# Substitutions in a minibinder against acylphosphatase

The target is acylphosphatase from Lactococcus lactis subsp. lactis.

Target sequence: MFKVKMIVSGRVQGVGFRYFVIISARELGILGRVWNNDDGTVEILAQTEDEKKLEEFTAIVRGEKSSKGRLSPFAKVTDVKSSPANFPDFTDFNIKY

Starting binder: MDKEIKKMVKEMPKDELGAVLARAFVHAKSDKEAKLVEKVFELAAKKFGIKKFPDKIFKKFEEALEKKRKKIEKMVKILQKALEKE

All structures and binding effects here are computed predictions, not measurements.

Mutant 1. Does the E62F variant gain or lose affinity for the target? Prediction: It gains affinity. In the starting design, E62 on the binder's fourth helix rests against target Y19 and forms a salt bridge with target R26. Phenylalanine gives up the salt bridge, keeps Y19 and reaches the target's I22 and I23. Covering this greasy stretch of helix is probably worth more than the charge pair. Nearby, binder D55 also settles against target G14 and hydrogen bonds to the backbone of V15 and G16. This mutant becomes the running best.

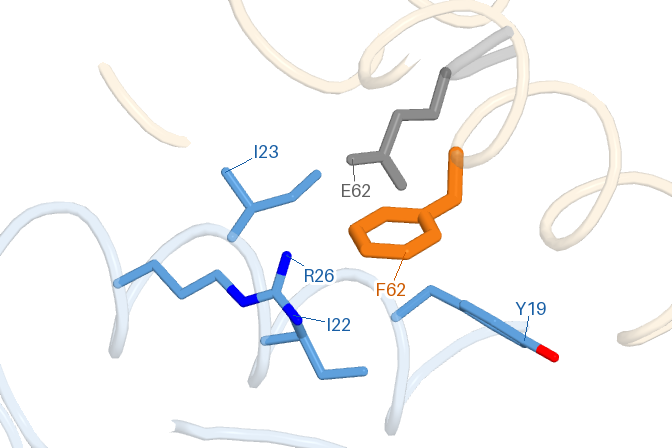
E62F beside target Y19, I22, I23 and R26, with the old side chain in gray, the new one in orange and target residues in blue. Only one of the repeated predictions is pictured each time, with dashes for its possible hydrogen bonds; the description keeps to bonds found in a majority of the models.

Mutant 2. With F25D, does the binder become less sticky toward the target? Prediction: Yes, far less sticky. F25, on the binder's second helix, lies against R70, L71 and P73 in a target loop. With aspartate there, the binder has no reliable modelled position on the target. A likely reason is that a short, charged side chain loses the ring's packing and is costly to shield from water. The running best stays as it is.

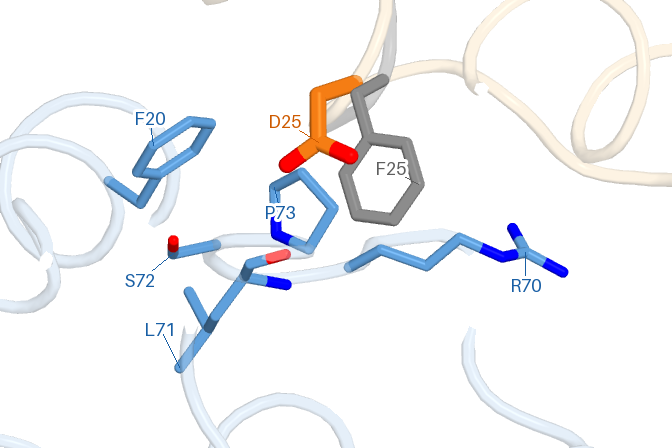
F25D laid onto the earlier design's pose, with target F20, R70, L71, S72 and P73.

Mutant 3. In what direction, if any, would S30T move binding? Prediction: It stays about where it is. S30 sits in a binder loop and has a backbone hydrogen bond with target R70, which threonine preserves. A bond made through the main chain plausibly cares little about an extra methyl group on the side chain. The substitution is not carried forward.

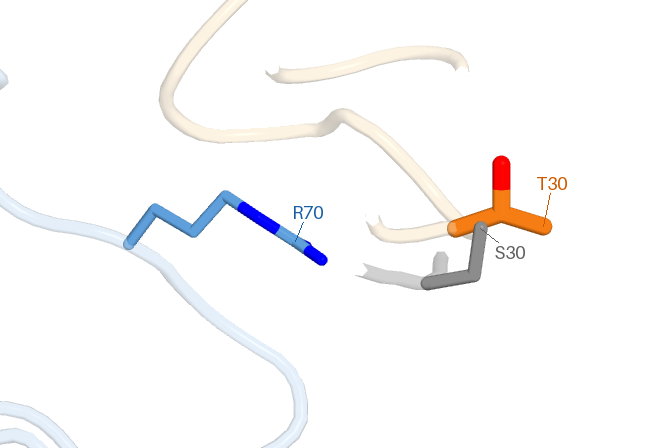
S30T with target R70.

Mutant 4. Are F25Q and K29T together likely to make the binder stickier? Prediction: Yes, much stickier. Like the phenylalanine it replaces, Q25 touches target R70 and P73. It also meets target F20, forms a main-chain hydrogen bond with R70, and trades packing on L71 for a hydrogen bond to that residue's backbone. A neutral amide is a natural partner for the exposed backbone of a loop. Binder position 29 stays peripheral, grazing target R70 as lysine and S67 and K68 as threonine. Elsewhere, binder F41 gains contact with target F20 as V26 loses it, and binder S30 loses its bond to R70. The contacts point toward Q25, but the gain belongs to the pair, and both join E62F in the running best.

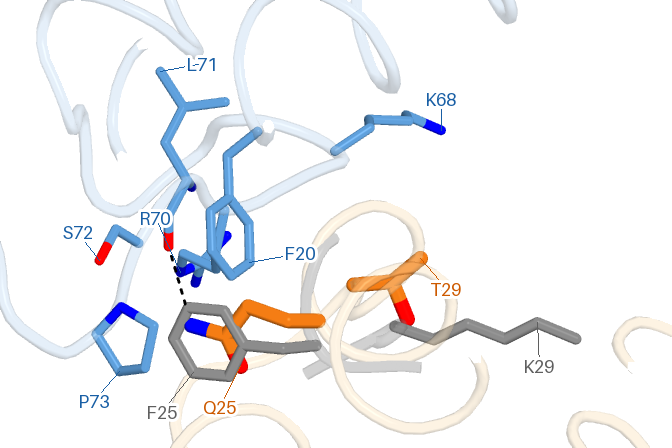
F25Q and K29T with target F20, K68, R70, L71, S72 and P73.

Mutant 5. What happens to binding when the binder carries R23G? Prediction: It probably deteriorates sharply. R23, on the binder's second helix, forms a salt bridge with target E27, and the glycine mutant cannot be placed on the target with confidence. Glycine removes the charge and also tends to loosen helices, so either effect could be responsible. R23 stays.

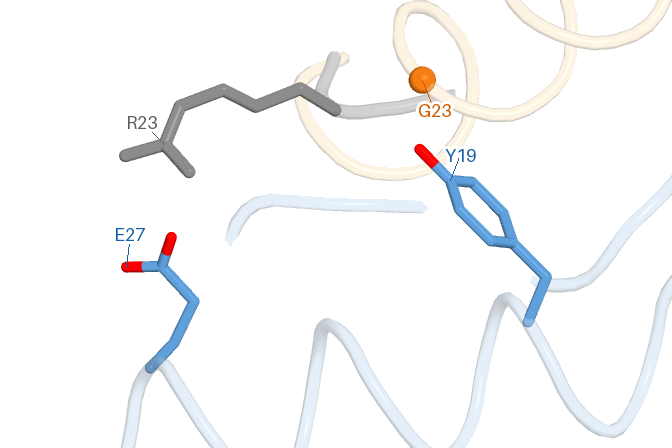
R23G with target Y19 and E27.

Mutant 6. Does the K59R variant gain or lose affinity? Prediction: It loses affinity. K59, on the binder's fourth helix, leans on target Y19. Arginine does the same and carries the same charge, so the contacts do not explain the loss. The running best keeps its lysine.

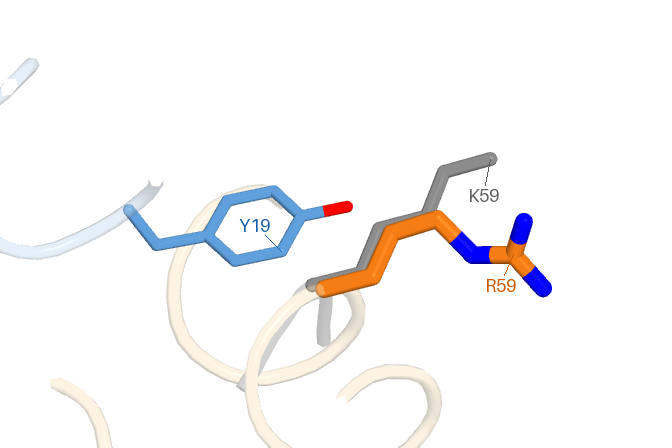
K59R with target Y19.

Mutant 7. With F58Y, does the binder become less sticky? Prediction: Yes, much less sticky. F58 projects from the binder's fourth helix into a largely nonpolar site formed by target V15, G16, Y19, F20 and F74. Tyrosine adds only a hydroxyl, yet no dependable complex emerges. The site may lack either the room or a hydrogen-bonding partner for that polar tip. F58 is retained.

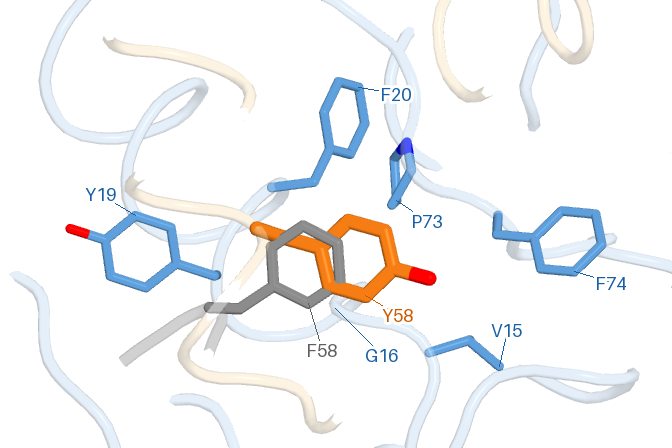
F58Y among target V15, G16, Y19, F20, P73 and F74.

Mutant 8. Which way, if any, would D31E move binding? Prediction: Steeply downward. D31, on the binder's third helix, makes a salt bridge with target R70. Glutamate offers the same charge on a slightly longer arm, but leaves the binding arrangement uncertain. This suggests that charge alone is not enough, and that aspartate's reach or its effect on the local fold matters too. The substitution is dropped.

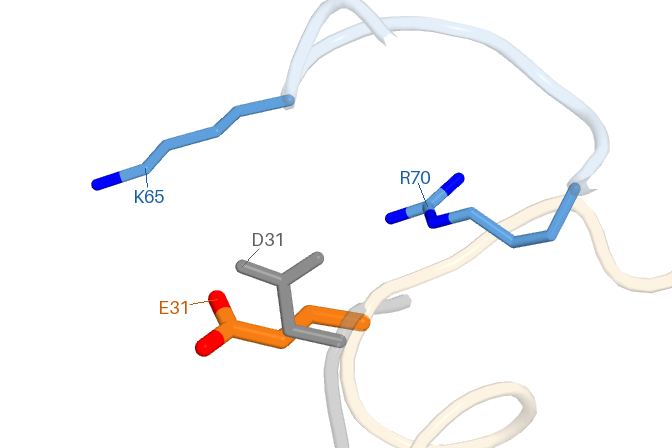
D31E laid onto the earlier design's pose, with target K65 and R70.

Mutant 9. Is K59R combined with L65A likely to make the binder stickier? Prediction: No, likely far less sticky. Both positions lie on the binder's fourth helix, where K59 touches target Y19 and L65 touches target I23. The double mutant finds no convincing fit. K59R alone brings a milder predicted loss, so trimming the leucine probably adds to the damage by taking hydrophobic cover away from I23. Neither substitution is kept.

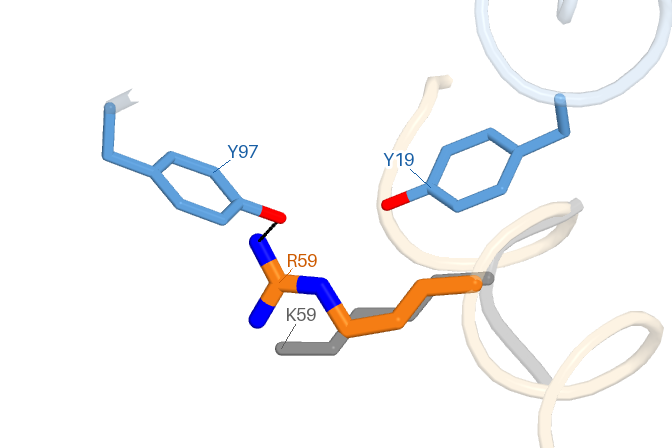
K59R with target Y19 and Y97.

Mutant 10. What happens to binding when the binder carries F62W? Prediction: It probably deteriorates a great deal. Binder F62 lies across target Y19, I22 and I23, whereas the tryptophan mutant has no well-defined place on the target. Tryptophan is also aromatic and hydrophobic, so its larger double ring is the likely problem. The running best keeps F62.

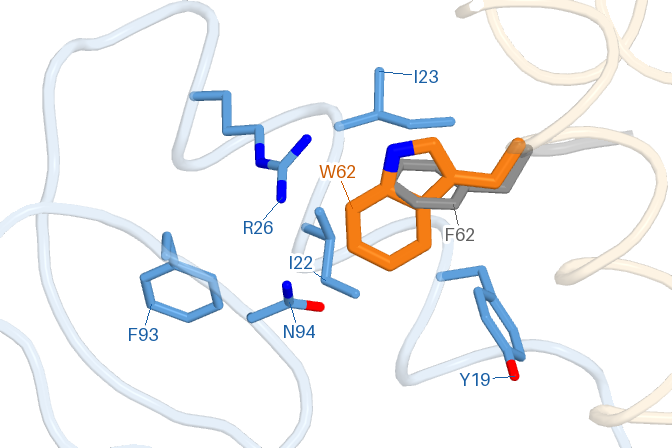
F62W laid onto the earlier design's pose, with target Y19, I22, I23, R26, F93 and N94.

Mutant 11. Does the variant with A22Y and Q25Y gain or lose affinity? Prediction: It loses affinity by a wide margin. On the binder's second helix, A22 touches only target F20, while Y22 adds Y19 and I23 and hydrogen bonds to the Y19 backbone. Y25 lies against target F20, R70, L71 and P73 but lacks glutamine's hydrogen bonds to that loop. Neighbors shift too: binder V26 moves from target S24 to F20, binder S30 regains its backbone bond with R70, and binder F41 comes away from F20 and P73. The added rings may crowd the interface, though neither can be blamed alone. Both are discarded.

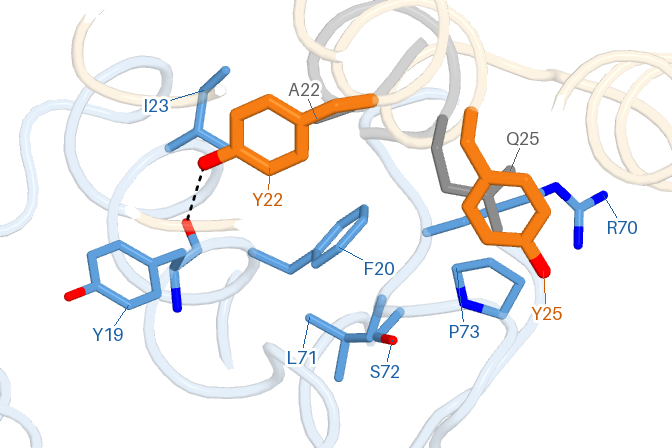
A22Y and Q25Y with target Y19, F20, I23, R70, L71, S72 and P73.

Mutant 12. With A28Q, does the binder become less sticky? Prediction: Yes, far less sticky. In the running best, the main chain of loop residue A28 hydrogen bonds to that of target G69. Glutamine replaces this bond with packing against G69 and R70. Meanwhile, binder V26 loses a main-chain bond with R70, and binder Q25 and E38 lose touch with target P73. The longer side chain seems to pry the binder and target loops out of their close fit. A28 stays.

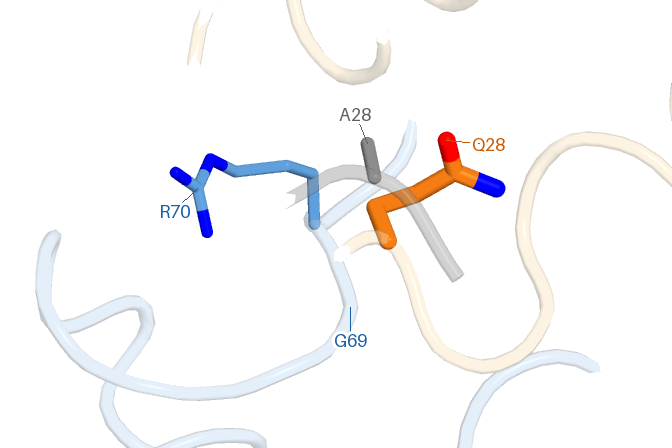
A28Q with target G69 and R70.

Mutant 13. In what direction, if any, would A22M move binding? Prediction: Strongly upward. Where the binder's alanine reaches only target F20, methionine spreads over Y19, F20 and I23, although binder F58 gives up its own contact with Y19. A flexible, nonpolar chain can plausibly mold itself to this face of the target helix. Tyrosine reaches the same residues in mutant 11, but the accompanying Q25Y prevents a direct comparison. A22M joins E62F, F25Q and K29T in the running best.

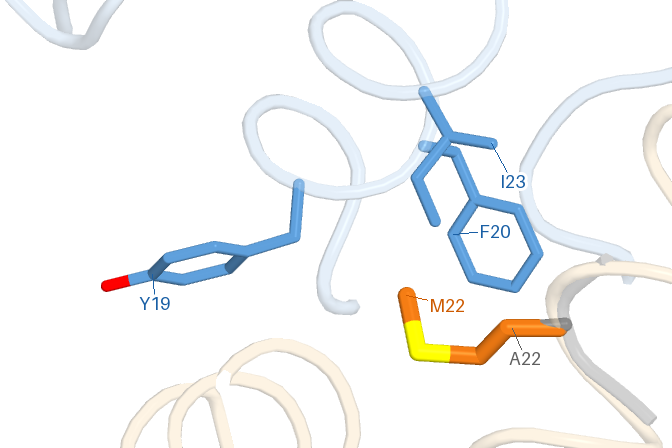
A22M with target Y19, F20 and I23.

Mutant 14. What happens to binding when the binder carries D31Y? Prediction: It probably deteriorates severely. In the new running best, D31 forms salt bridges with target K65 and R70. Tyrosine has no negative charge to offer them and is much bulkier, which may be why the modelled complex becomes unreliable. The substitution is dropped.

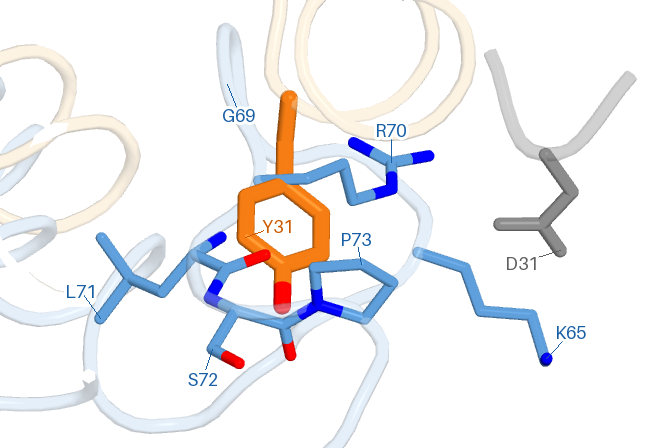
D31Y laid onto the earlier design's pose, with target K65 and G69 through P73.

Mutant 15. Does the D31K variant gain or lose affinity? Prediction: It loses a great deal. The salt bridges with target K65 and R70 disappear, and the binder's new lysine merely brushes target S67. Reversing the charge presumably turns attraction to this basic loop into repulsion. D31 remains in the running best.

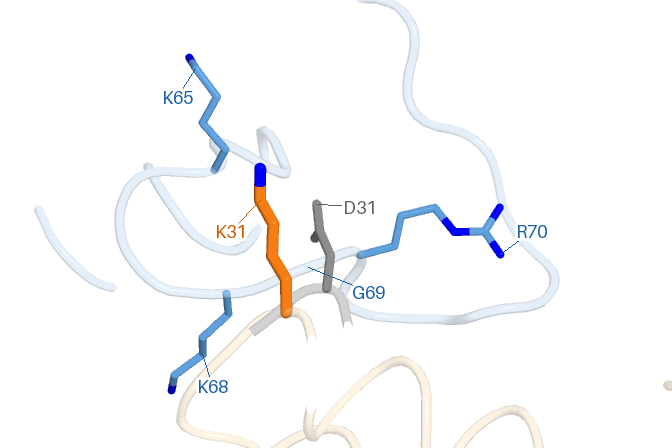
D31K with target K65, K68, G69 and R70.

Mutant 16. With F62V, does the binder become less sticky? Prediction: No, about equally sticky. Valine keeps phenylalanine's contacts with target Y19 and I23 but falls short of I22. Binder F58 regains target Y19, while binder D55 loses its hydrogen bond to the target's V15 backbone. Taken with glutamate and tryptophan, this suggests that position 62 needs a nonpolar side chain of limited bulk, with or without a ring. The running best keeps F62.

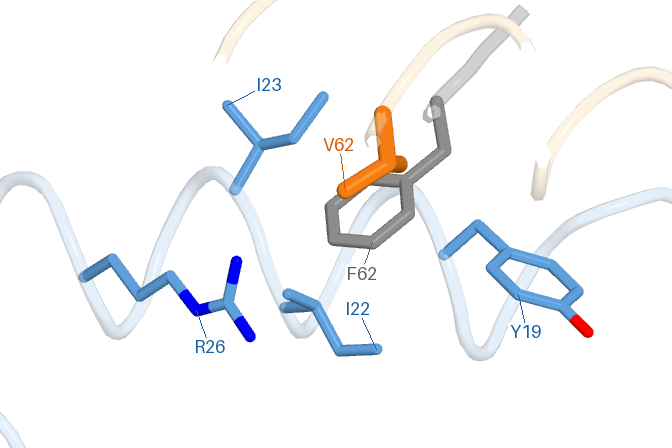
F62V with target Y19, I22, I23 and R26.

Mutant 17. Are T29K and F53Y together likely to make the binder stickier? Prediction: No, binding is likely about unchanged. Both positions are in binder loops. T29 rests on target K68, whereas the restored lysine only skims S67 and R70, and either ring at position 53 meets target F74. Unless the effects cancel, both substitutions are tolerated, which also hints that F25Q supplies most of the predicted gain in mutant 4. Neither is carried forward.

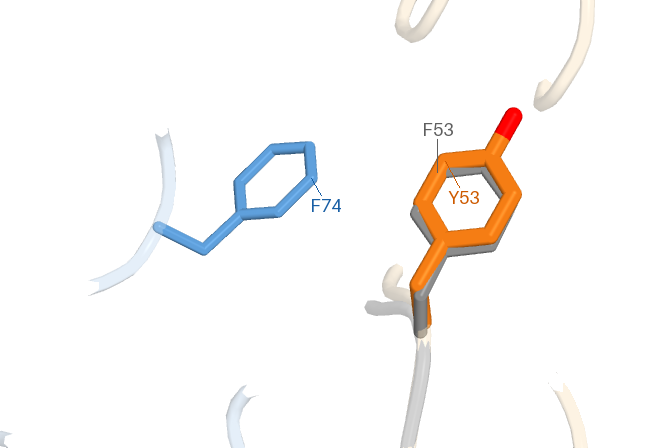
F53Y with target F74.

Mutant 18. What happens to binding when the binder carries Q25S and F53V? Prediction: It probably deteriorates sharply. Serine still touches target F20 and hydrogen bonds to the backbone of R70 and L71, but loses glutamine's packing on R70 and P73. Valine loses the ring contact with target F74 and only grazes G14 and V15. Binder A28 gains a main-chain bond with target G69. Hydrogen bonds apparently cannot make up for the lost packing, though the share due to each substitution is unknown. The running best is unchanged.

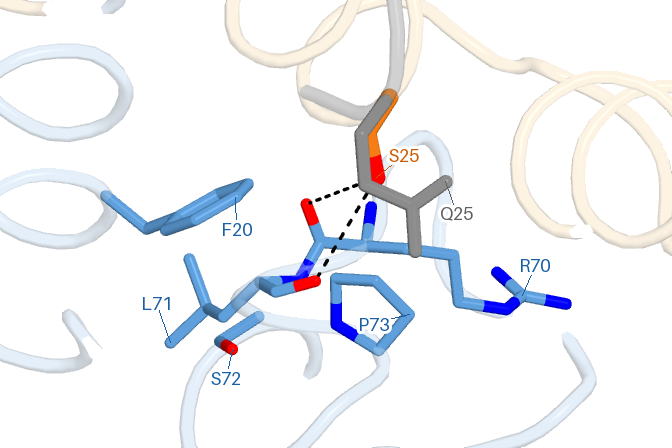
Q25S with target F20, R70, L71, S72 and P73.

Mutant 19. Does the K59I variant gain or lose affinity? Prediction: It loses affinity heavily. Binder K59 lies against target Y19, and with isoleucine no trustworthy complex is obtained. Since arginine also fares worse, lysine's slim, flexible chain may suit this spot better than a branched or broad-tipped one, although the contacts do not establish that. K59 stays.

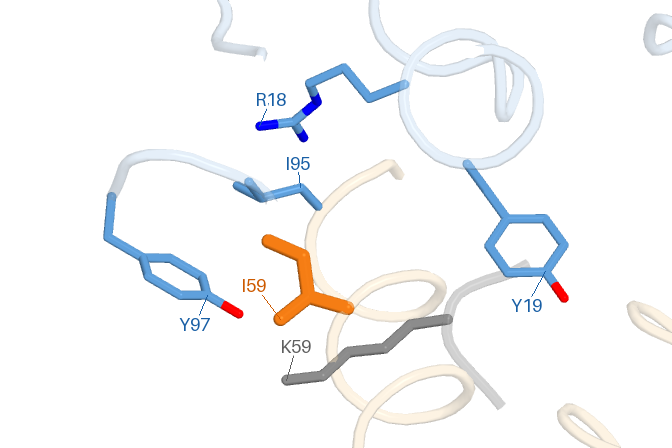
K59I with target R18, Y19, I95 and Y97.

The best design overall is mutant 13, which carries A22M, F25Q, K29T and E62F and is predicted to bind far better than the start.

Final binder: MDKEIKKMVKEMPKDELGAVLMRAQVHATSDKEAKLVEKVFELAAKKFGIKKFPDKIFKKFFEALEKKRKKIEKMVKILQKALEKE

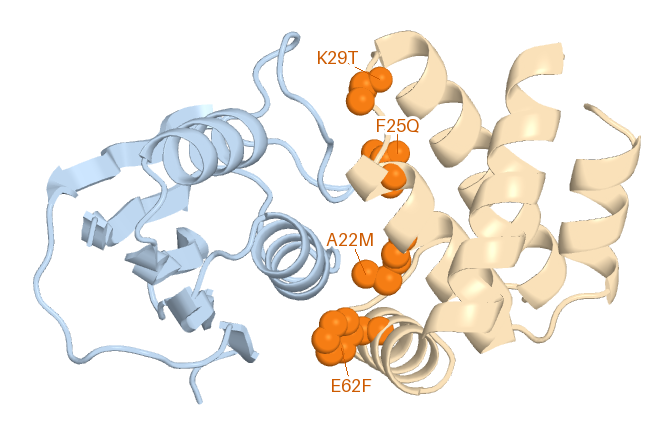
The whole final complex, with the target in pale blue, the binder in pale orange and the side chains that differ from the start as orange spheres.

So what does this target want from a binder? The predictions favor nonpolar cover for the target helix bearing Y19, F20 and I23. That means methionine at binder position 22, phenylalanine at 58, phenylalanine or valine at 62, and probably leucine at 65. Around this patch, they favor lysine at 59 against target Y19 and arginine at 23 opposite target E27. The final model also pairs binder D55 with target R18 and binder E66 with target R26, though no mutant tests those positions.

Along the target loop from K65 to F74, the predictions favor closely fitted polar groups. Glutamine at binder position 25 combines packing with backbone hydrogen bonds, aspartate at 31 meets target K65 and R70, and a small alanine at 28 appears to let the loops lie close. Binder rings at 41 and 53 cover target F74, while positions 29 and 30 seem forgiving of the substitutions tried.

The predictions argue against aspartate at binder position 25, glycine at 23, glutamine at 28, isoleucine at 59, and removing or reversing the charge at 31. They also warn against assuming that a similar side chain is safe, since D31E, F58Y, K59R and F62W all lower predicted binding.